Q: The target is a DUF3553 domain-containing protein from Bacteroidota, and the binder is a nanobody. Residues are numbered sequentially along each chain.
Target sequence: MVEHTPSSDFVASDTSGLKEGDKVEHQKFGFGVVIKMEGAAHNPIATVKFDQNGEKKIMLNYAKLRIL
Starting nanobody: QVQLVESGGGLVQAGGSLRLSCAASGRTSSIHQMGWFRQAQGKEREFVATITRIGGIPYYTNSVKGRFTISRDDATNTVYLQMNSLKPEDTAIYYCAADLNVDYVIPTEPDEYDYWGQGTQVTVSS

The two are predicted to dock like this:
Amino acid sequence: MVEHTPSSDFVASDTSGLKEGDKVEHQKFGFGVVIKMEGAAHNPIATVKFDQNGEKKIMLNYAKLRIL
Amino acid sequence: QVQLVESGGGLVQAGGSLRLSCAASGRTSSIHQMGWFRQAQGKEREFVATITRIGGIPYYTNSVKGRFTISRDDATNTVYLQMNSLKPEDTAIYYCAADLNVDYVIPTEPDEYDYWGQGTQVTVSS
């Protein structure tokens, strides 16, 4: 894993509108692009391809992402 | 400082059912997710299912959706895998695994898990 230094004013975004192609930042994994949305409406899951940390499946109700 | 013990494996005919159990002991409050992997002879260990401790949120590999159900008993720190409509291709050693990371990533790769059980054999005959 490549250590990421979060943006200085990182604030997690509301992800209810997140879609494929959106660019995001994760505090731990850095910057990435959403490549897939799945899961039930009450438990949405985004697959994000991070520039330096590969693909991760993120549980959006619990994870903190900043939408760029 | 977490130990995982699987049970419930065995021989079953195609179309049958089995329920696997994984009892966790030790520093179980550090576990964020528990899951199941399987390894068929000659193949790499592959992800089957995982469930979170907080919220009980399951995730399944596509080939088992609708047939397998993962569940968790908070009181006993035990995770179950109910396997229905079993097929010969489900034959494998099934491993329980525990992930201590609190990042709410679905850990589908073996190197994302910190602790492993010894495995339990499931054999599905035709």
């Amino acid at each position: 894993m490549v250590e990421h230094t979060p943006s200085s004013d990182f604030v997690a975004s509301d992800t209810s509108g997140l879609k494929e192609g959106d660019k995001v930042e994760h505090q731990k994994f850095g910057f990435g692009v959403v490549i897939k949305m799945e899961g039930a409406a009450h438990n949405p899951i985004a697959t994000v391809k991070f520039d330096q940390n590969g693909e991760k499946k993120i549980m959006l109700n619990y994870a903190k992402l900043r939408i760029l | 400082q977490v130990q995982l013990v699987e049970s419930g494996g065995g021989l079953v005919q195609a179309g049958g059912s089995l329920r696997l159990s994984c009892a966790a002991s030790g520093r179980t409050s550090s576990i964020h997710q528990m899951g199941w992997f399987r390894q068929a002879q000659g193949k790499e260990r592959e992800f089957v299912a995982t469930i979170t401790r907080i919220g009980g949120i399951p995730y399944y590999t596509n080939s088992v959706k609708g047939r397998f159900t993962i569940s968790r008993d908070d009181a006993t720190n035990t995770v179950y895998l109910q396997m229905n409509s079993l097929k010969p291709e489900d034959t494998a050693i099934y491993y329980c695994a525990a992930d201590l990371n609190v990042d709410y990533v679905i850990p589908t790769e073996p190197d994302e898990y910190d602790y492993w059980g010894q495995g339990t054999q499931v054999t599905v005959s035709s």
All structures and binding outcomes discussed here are computed, not measured. Step 1 makes three mutations: isoleucine 57 to tyrosine in CDR2, and tyrosine 104 to arginine and threonine 108 to isoleucine in CDR3. How does the result compare with the starting design?

A: It is inferior by the score, and predicted affinity decreases, so the starting design remains the working design. There, the binder's Ile57 lies against the target's Met59 and Tyr62. Tyr104 covers Met59, Tyr62 and Ala63 and pairs backbone to backbone with Met59, while Thr108 only comes near Lys57. For the mutant, the model finds no arrangement reliable enough to read new contacts from. One plausible reason is that arginine puts a charge where an aromatic ring met a largely apolar patch, but the three mutations can't be separated.

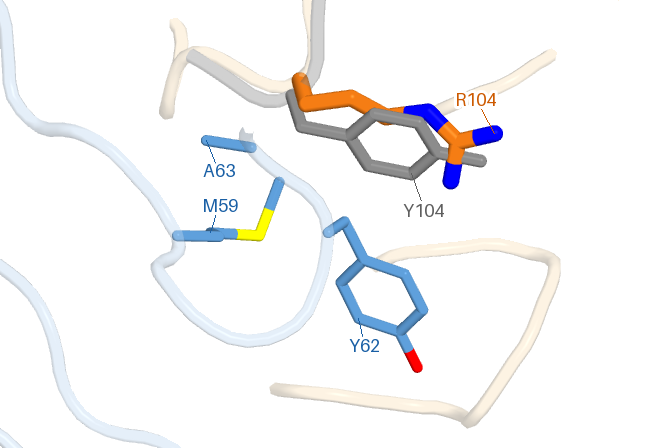
Tyrosine 104 to arginine, with the old side chain in gray, the new one in orange and the target's Met59, Tyr62 and Ala63 in blue. Each close-up shows one of several predicted models, with close polar atoms joined by dashes; a bond that most other predictions lack is treated as absent in the text.

Q: Step 2 starts again from the original nanobody, with isoleucine 57 to valine in CDR2 and aspartate 103 to proline in CDR3. What does that do?

A: This mutant is superior by the score: predicted affinity increases, and it becomes the working design. Val57 still rests on the target's Met59 but no longer reaches Tyr62. Asp103 had a salt bridge with the target's Lys28 and touched Phe29; Pro103 holds neither. Elsewhere in CDR3, Val102 now meets Phe29 and Thr108 meets Lys57, while Val105 loses Lys56. Perhaps the new apolar contact with Phe29 helps offset the lost salt bridge, though the contacts alone don't settle why the pair does better.

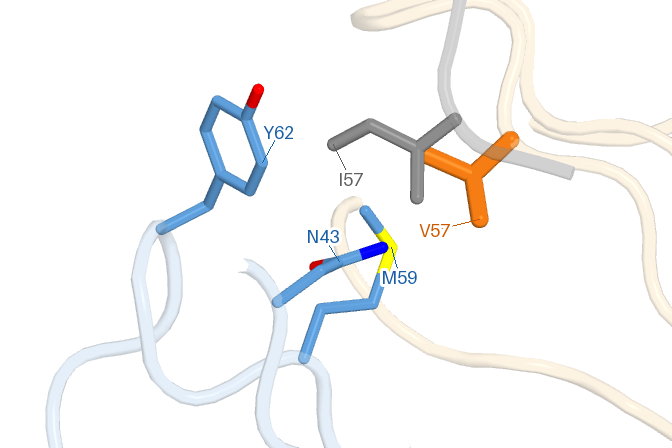
Isoleucine 57 to valine, near the target's Asn43, Met59 and Tyr62.

Q: On that new working design, step 3 pairs tyrosine 59 to phenylalanine in CDR2 with isoleucine 106 to tryptophan in CDR3. Where does it land?

A: Far inferior by the score, with a large drop in predicted affinity; the working design stands. Before the change, Tyr59 hydrogen-bonds to the target's Glu38 and lies along Glu38, Ile45 and Lys57. Ile106 sits against Ile45, Lys57 and Met59 and pairs with Lys57 through the backbone. The mutant's placement can't be trusted, so its contacts are unknown. Tryptophan is much bulkier than isoleucine and may not fit among those residues, but this step alone can't divide the blame.

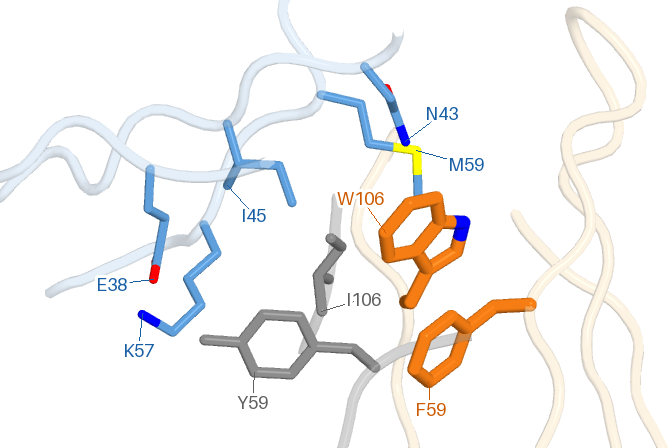
Tyrosine 59 to phenylalanine and isoleucine 106 to tryptophan, with the target's Glu38, Asn43, Ile45, Lys57 and Met59.

Q: Step 4 makes tyrosine 59 to phenylalanine again, this time with tyrosine 104 to phenylalanine. Does the working design change?

A: No. The two are about level by the score, with predicted affinity essentially unchanged, and the working design is kept. Phe59 loses the hydrogen bond to the target's Glu38 and keeps only Ile45. Phe104 retains everything Tyr104 had here: Tyr62, Ala63 and the backbone pairing with Met59. Val102 also gains contact with Lys28. The likely reason is that both aromatic rings survive, and the hydroxyls matter less. Since Phe59 is tolerated here, suspicion for step 3 shifts towards Trp106, though a combined effect remains possible.

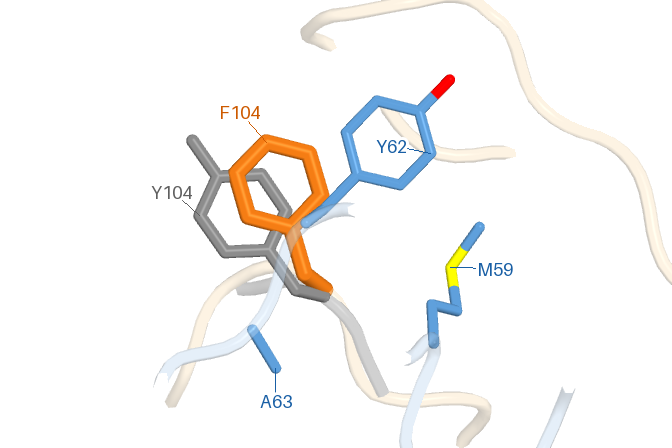
Tyrosine 104 to phenylalanine, beside the target's Met59, Tyr62 and Ala63.

Q: Step 5 combines threonine 52 to isoleucine in CDR2 with tyrosine 104 to histidine in CDR3. What is the outcome?

A: Predicted affinity decreases sharply, and the mutant is far inferior by the score, so it is dropped. In the working design, Thr52 touches the target's Met59, and Tyr104 covers Tyr62 and Ala63 while pairing with the backbone of Met59. The mutant yields no dependable arrangement. Histidine is smaller and more polar than tyrosine or phenylalanine, which may suit this patch poorly, but Ile52 could equally be at fault.

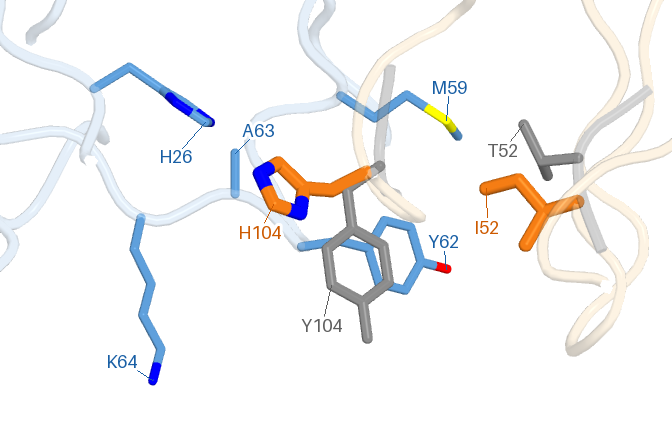
Threonine 52 to isoleucine and tyrosine 104 to histidine, with the target's His26, Met59, Tyr62, Ala63 and Lys64.

Q: Step 6 has three mutations: tyrosine 59 to arginine in CDR2, and asparagine 101 to serine and tyrosine 104 to tryptophan in CDR3. How does it fare?

A: It too is far inferior by the score, with predicted affinity much reduced. The working design is unchanged. Tyr59 has its Glu38, Ile45 and Lys57 contacts to lose, and Tyr104 its place over the target's Tyr62 and Ala63; Asn101 merely comes close to Lys28. Again, the mutant's pose is too uncertain to read. Arginine would bring positive charge beside the target's Lys57, a possible penalty, but no one mutation can be singled out.

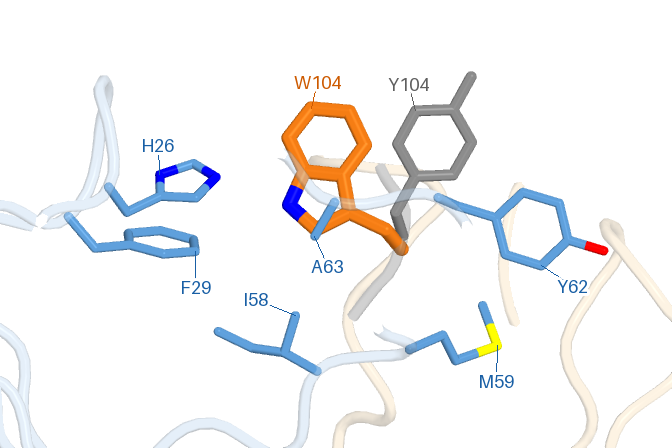
Tyrosine 104 to tryptophan, near the target's His26, Phe29, Ile58, Met59, Tyr62 and Ala63.

Q: Step 7 is a single mutation in CDR3, valine 105 to leucine. What happens?

A: Predicted affinity increases. The mutant is superior by the score and becomes the working design. Like Val105, Leu105 lies on the target's Phe29. Around it, Asn101 gains a hydrogen bond to Lys28, and Tyr104 gains one to His26 along with contact on Ile58, while Glu112 loses its salt bridge with Lys56. Because this mutation stands alone, the gain belongs to it. Leucine's larger apolar side chain probably suits Phe29 better.

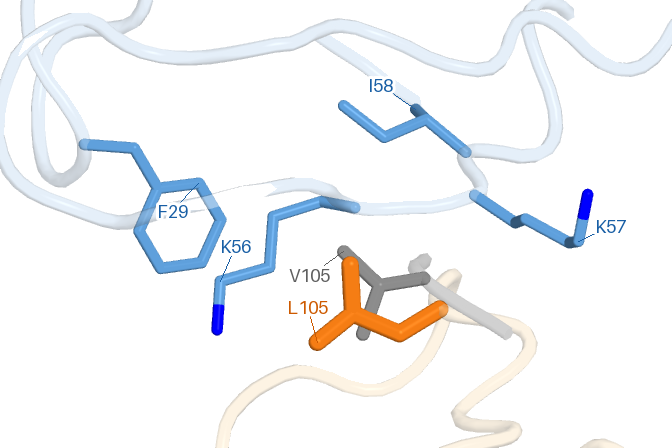
Valine 105 to leucine, with the target's Phe29, Lys56, Lys57 and Ile58.

Q: With Leu105 in place, step 8 makes threonine 52 to valine in CDR2 and proline 103 to valine in CDR3. Is it carried forward?

A: It isn't: the mutant is far inferior by the score, and predicted affinity falls heavily. Thr52 had been resting on the target's Met59, and Pro103 only approached that residue. No reliable arrangement emerges for the mutant. Valine is close to threonine in size but lacks its hydroxyl, yet the recorded contacts give that hydroxyl no clear role. They don't explain so large a loss, or say which mutation causes it.

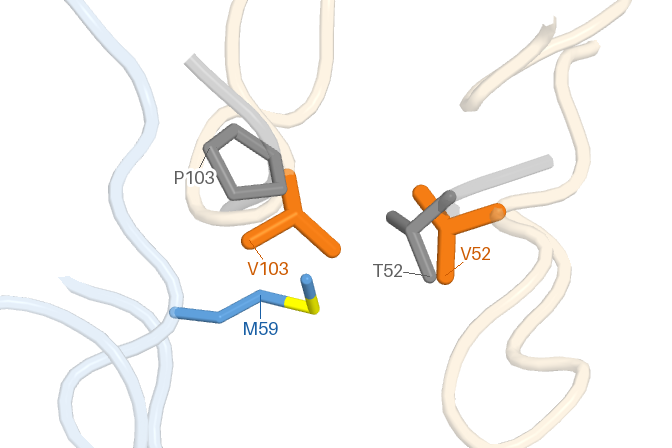
Threonine 52 to valine and proline 103 to valine, beside the target's Met59.

Q: Step 9 joins arginine 53 to phenylalanine in CDR2 with valine 102 to leucine in CDR3. How does this pair do?

A: The pair is superior by the score, predicted affinity increases, and both mutations are carried forward. Residue 53 has no lasting contact with the target before or after. Leu102 keeps Val102's place on the target's Phe29. Tyr59 regains Ile45 and Glu112 its salt bridge with Lys56, whereas Asn101 loses Lys28, and Tyr104 loses His26 and Ile58. A larger apolar side chain against Phe29 may help, but Phe53's share is unknown.

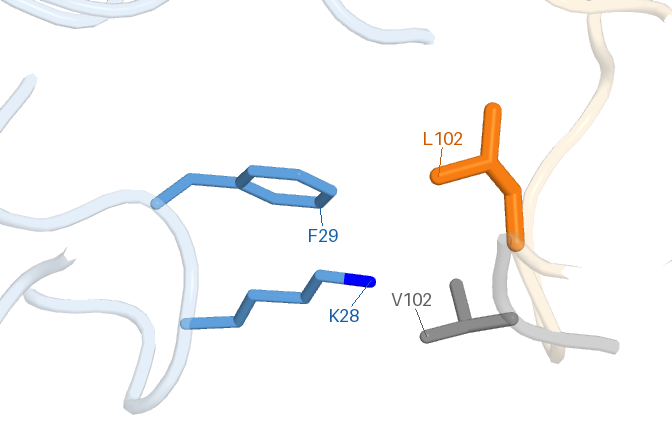
Valine 102 to leucine, near the target's Lys28 and Phe29.

Q: Step 10 stays in CDR3, with leucine 105 to phenylalanine and isoleucine 106 to threonine. What do the predictions say?

A: They put it far below the working design by the score, with a large decrease in predicted affinity, and it is set aside. Leu105 now touches the target's Phe29 and Ile58. Ile106 still holds Ile45, Lys57 and Met59, plus its backbone pairing with Lys57. The mutant can't be placed with confidence. Threonine is smaller and more polar than isoleucine, so it may fill this apolar spot poorly, though Phe105 can't yet be excluded.

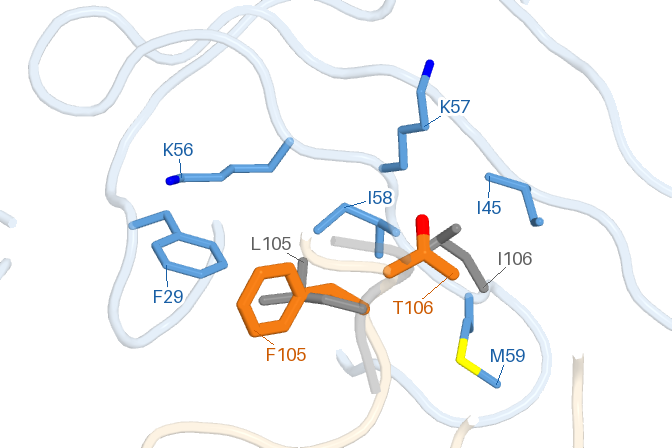
Leucine 105 to phenylalanine and isoleucine 106 to threonine, with the target's Phe29, Ile45, Lys56, Lys57, Ile58 and Met59.

Q: Step 11 makes valine 57 to asparagine in CDR2 and threonine 108 to glutamate in CDR3. Is it an advance?

A: No, it is inferior by the score and predicted affinity decreases, so the working design holds. The pose is readable this time. Glu108 stays on the target's Lys57 and adds a salt bridge with it. Asn57, however, leaves Met59 and merely nears Asn43. Tyr59 swaps its hydrogen bond with Glu38 for one with Asn43 and loses contact with Glu38 and Ile45. The added salt bridge evidently doesn't make up for the rest, perhaps because polar asparagine suits Met59 less well than valine.

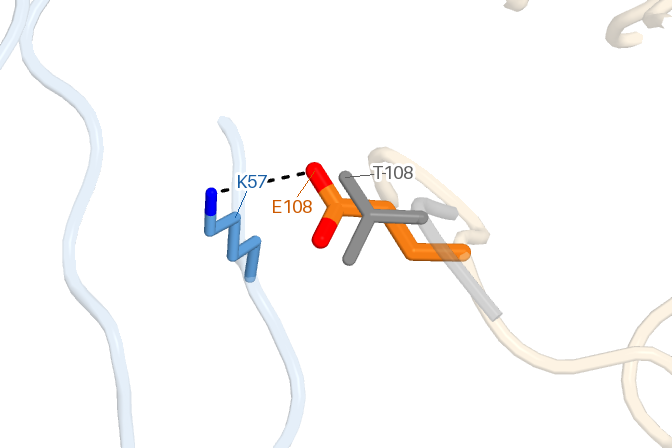
Threonine 108 to glutamate, beside the target's Lys57.

Q: Step 12 introduces two acids: tyrosine 59 to aspartate in CDR2 and isoleucine 106 to glutamate in CDR3. What follows?

A: Predicted affinity drops steeply, the mutant is far inferior by the score, and the working design is kept. Tyr59 had its hydrogen bond to the target's Glu38 and contacts with Glu38, Ile45 and Lys57; Ile106 had Ile45, Lys57 and Met59. No trustworthy pose replaces them. The likely trouble is negative charge placed among apolar side chains and near Glu38, even with Lys57 close by. The two acids aren't tested apart.

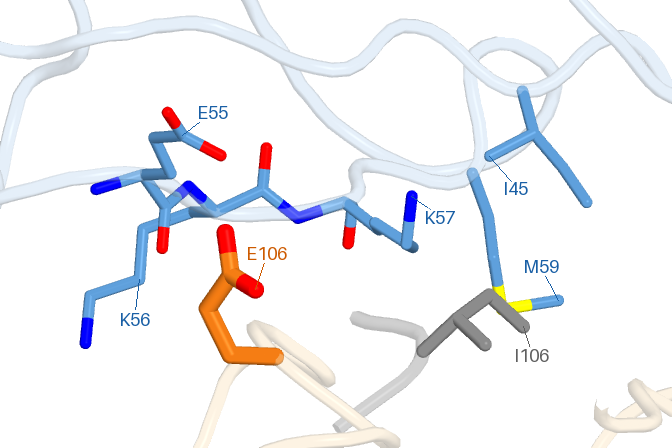
Isoleucine 106 to glutamate, laid onto the earlier design's pose, with the target's Ile45, Glu55, Lys56, Lys57 and Met59.

Q: Step 13 mutates neighbours in CDR2, isoleucine 54 to threonine and glycine 55 to valine. How do they compare?

A: They are far inferior by the score, and predicted affinity decreases greatly. Neither is retained. Ile54 had lain on the target's Tyr62; Thr54 has no lasting contact. Val55 does the reverse, meeting Met59 and Tyr62 where Gly55 only came near Tyr62. Meanwhile, in CDR3, Leu102 loses Phe29 and Tyr104 loses Ala63. Val55's new contacts may simply not repay those losses, but which mutation causes them is unresolved.

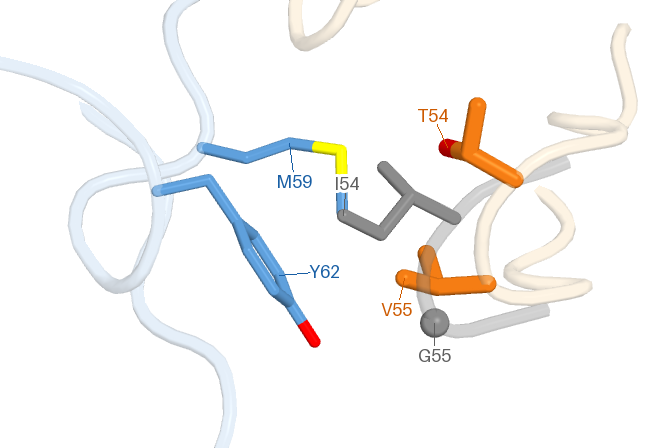
Isoleucine 54 to threonine and glycine 55 to valine, near the target's Met59 and Tyr62.

Q: Step 14 returns to CDR3 with leucine 102 to isoleucine and leucine 105 to phenylalanine. Any difference?

A: Hardly any: the score is about the same, predicted affinity is effectively level, and the working design stays. Ile102 keeps the target's Phe29 and adds Met1. Phe105 keeps Phe29 and Ile58 and adds Lys56. Val57 gains Asn43, while Thr108 loses Lys57. Both replacements are apolar, which probably explains the tolerance. Phe105 is acceptable here, so the failure in step 10 points more towards Thr106, unless the pairing itself was the problem.

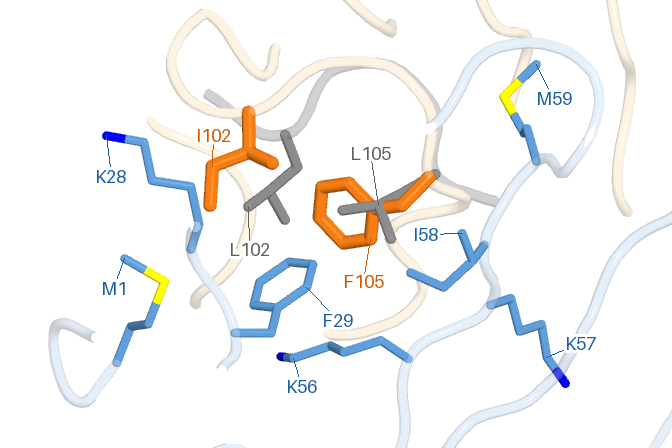
Leucine 102 to isoleucine and leucine 105 to phenylalanine, with the target's Met1, Lys28, Phe29, Lys56, Lys57, Ile58 and Met59.

Q: Step 15 changes the same two positions, leucine 102 to asparagine and leucine 105 to aspartate. What now?

A: Now the mutant is far inferior by the score, with a large loss of predicted affinity, and the working design remains. Asn102 and Asp105 only hover near the target's Phe29 and its neighbours, where both leucines had made firm contact; Val57's added contact with Asn43 doesn't compensate. Polar and charged side chains are probably a poor match for Phe29. How the loss divides between them is unknown.

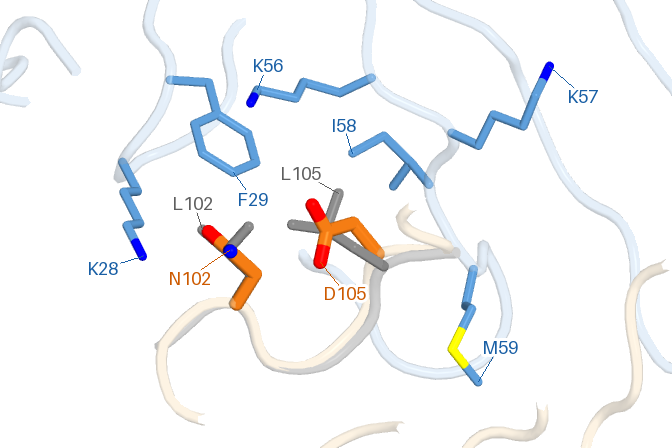
Leucine 102 to asparagine and leucine 105 to aspartate, near the target's Lys28, Phe29, Lys56, Lys57, Ile58 and Met59.

Q: Step 16 is one mutation near the end of CDR3, aspartate 111 to serine. Does it matter?

A: Not noticeably. The mutant is equivalent by the score, predicted affinity barely moves, and the working design is retained. Neither Asp111 nor Ser111 has a lasting contact with the target, so losing the negative charge probably has little to act on.

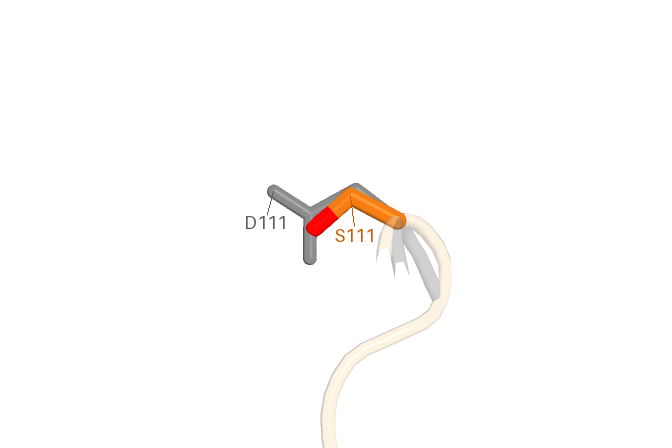
Aspartate 111 to serine, with no target residue close enough to be drawn.

Q: Step 17 spreads three mutations over two loops: histidine 32 to lysine in CDR1, and asparagine 101 to glycine and proline 107 to asparagine in CDR3. What is the result?

A: This triple mutant is superior by the score, predicted affinity increases, and it becomes the working design. None of the three new residues holds a lasting contact with the target. Asn101 had a hydrogen bond from its backbone to Lys28, which Gly101 lacks. Nearby, Leu102 gains Lys28 and Tyr104 gains contact with His26, while Glu112 loses its salt bridge with Lys56. These mixed shifts don't clearly explain the gain, and no single mutation can claim it.

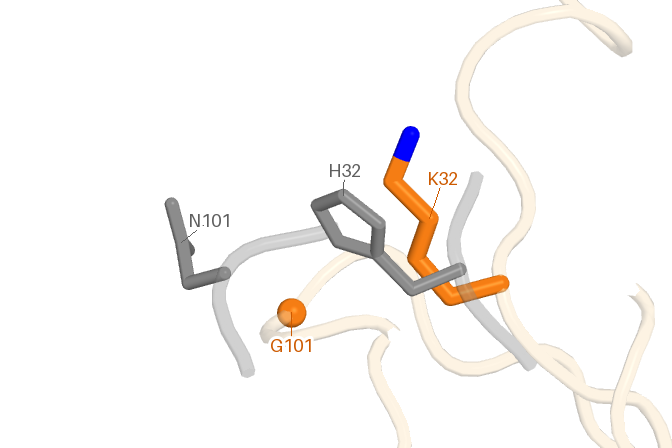
Asparagine 101 to glycine and histidine 32 to lysine, with no target residue close enough to be drawn.

Q: On that design, step 18 makes valine 57 to serine in CDR2 and isoleucine 106 to serine in CDR3. How does it rank?

A: Far inferior by the score, with predicted affinity sharply reduced, so the working design is unchanged. Val57 had covered the target's Met59, and Ile106 had Ile45, Lys57, Met59 and the backbone pairing with Lys57. The mutant has no dependable pose. Serine is small and polar, so it probably can't replace the apolar contact at either position, though the two losses aren't separated.

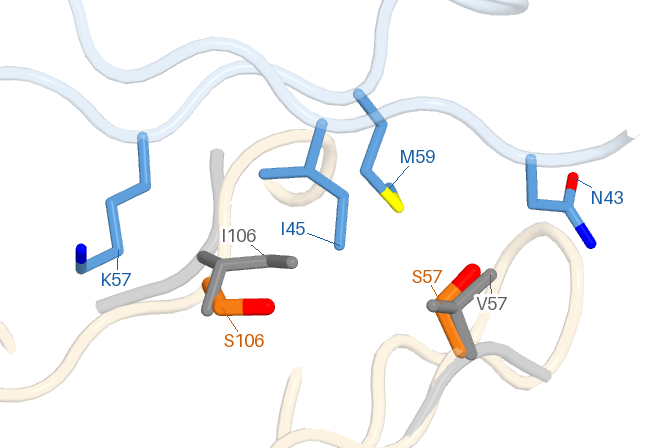
Valine 57 to serine and isoleucine 106 to serine, laid onto the earlier design's pose, with the target's Asn43, Ile45, Lys57 and Met59.

Q: Which design is best overall?

A: The step 17 mutant, which is far superior to the starting nanobody by the score and has a confidently modelled interface.
Final nanobody: QVQLVESGGGLVQAGGSLRLSCAASGRTSSIKQMGWFRQAQGKEREFVATITFIGGVPYYTNSVKGRFTISRDDATNTVYLQMNSLKPEDTAIYYCAADLGLPYLINTEPDEYDYWGQGTQVTVSS

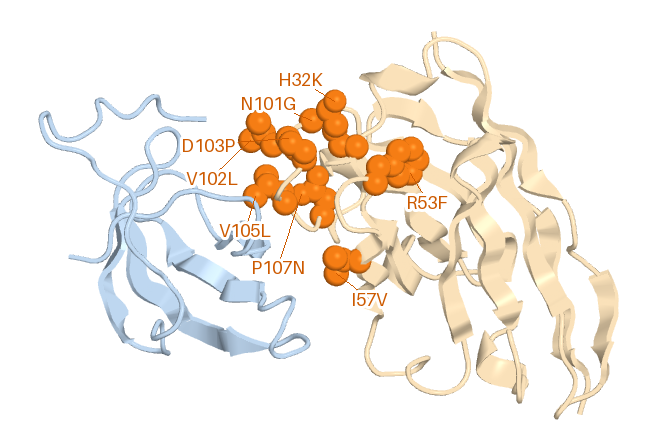
The whole final complex, with the target in pale blue, the binder in pale orange and the side chains that differ from the start as orange spheres.

Q: What, then, does this target want from a binder?

A: The predictions favor apolar and aromatic side chains from CDR2 and CDR3, set against the target's Phe29, Ile45, Met59 and Tyr62.

Position 106 gives the most consistent signal. Isoleucine meets Ile45, Lys57 and Met59, and every mutant replacing it, with tryptophan, threonine, glutamate or serine, falls far behind. Each carried a second mutation, so the case is strong rather than proven.

Positions 59 and 104 favor an aromatic ring. Phenylalanine is tolerated at both, but mutants with arginine or aspartate at 59, or arginine, histidine or tryptophan at 104, all lose ground, always in company.

Positions 102 and 105 call for apolar side chains against Phe29. Leucine at 105 is a gain in its own right, and isoleucine at 102 with phenylalanine at 105 holds level. Asparagine and aspartate there, tried together, do badly.

At position 57, valine against Met59 is the choice carried forward; mutants with tyrosine, asparagine or serine there all do worse. Threonine 52, isoleucine 54 and glycine 55 are best left alone, though the evidence comes only from combined mutations.

Salt bridges look secondary. The one from Asp103 to Lys28 is lost in a better design, the one from Glu108 to Lys57 doesn't rescue its mutant, and the one from Glu112 to Lys56 is absent from the final design. Aspartate 111 can become serine at no evident cost.

Above all, avoid putting charged or strongly polar side chains into the apolar centre of this interface, and don't assume that extra bulk or an extra contact will raise predicted affinity.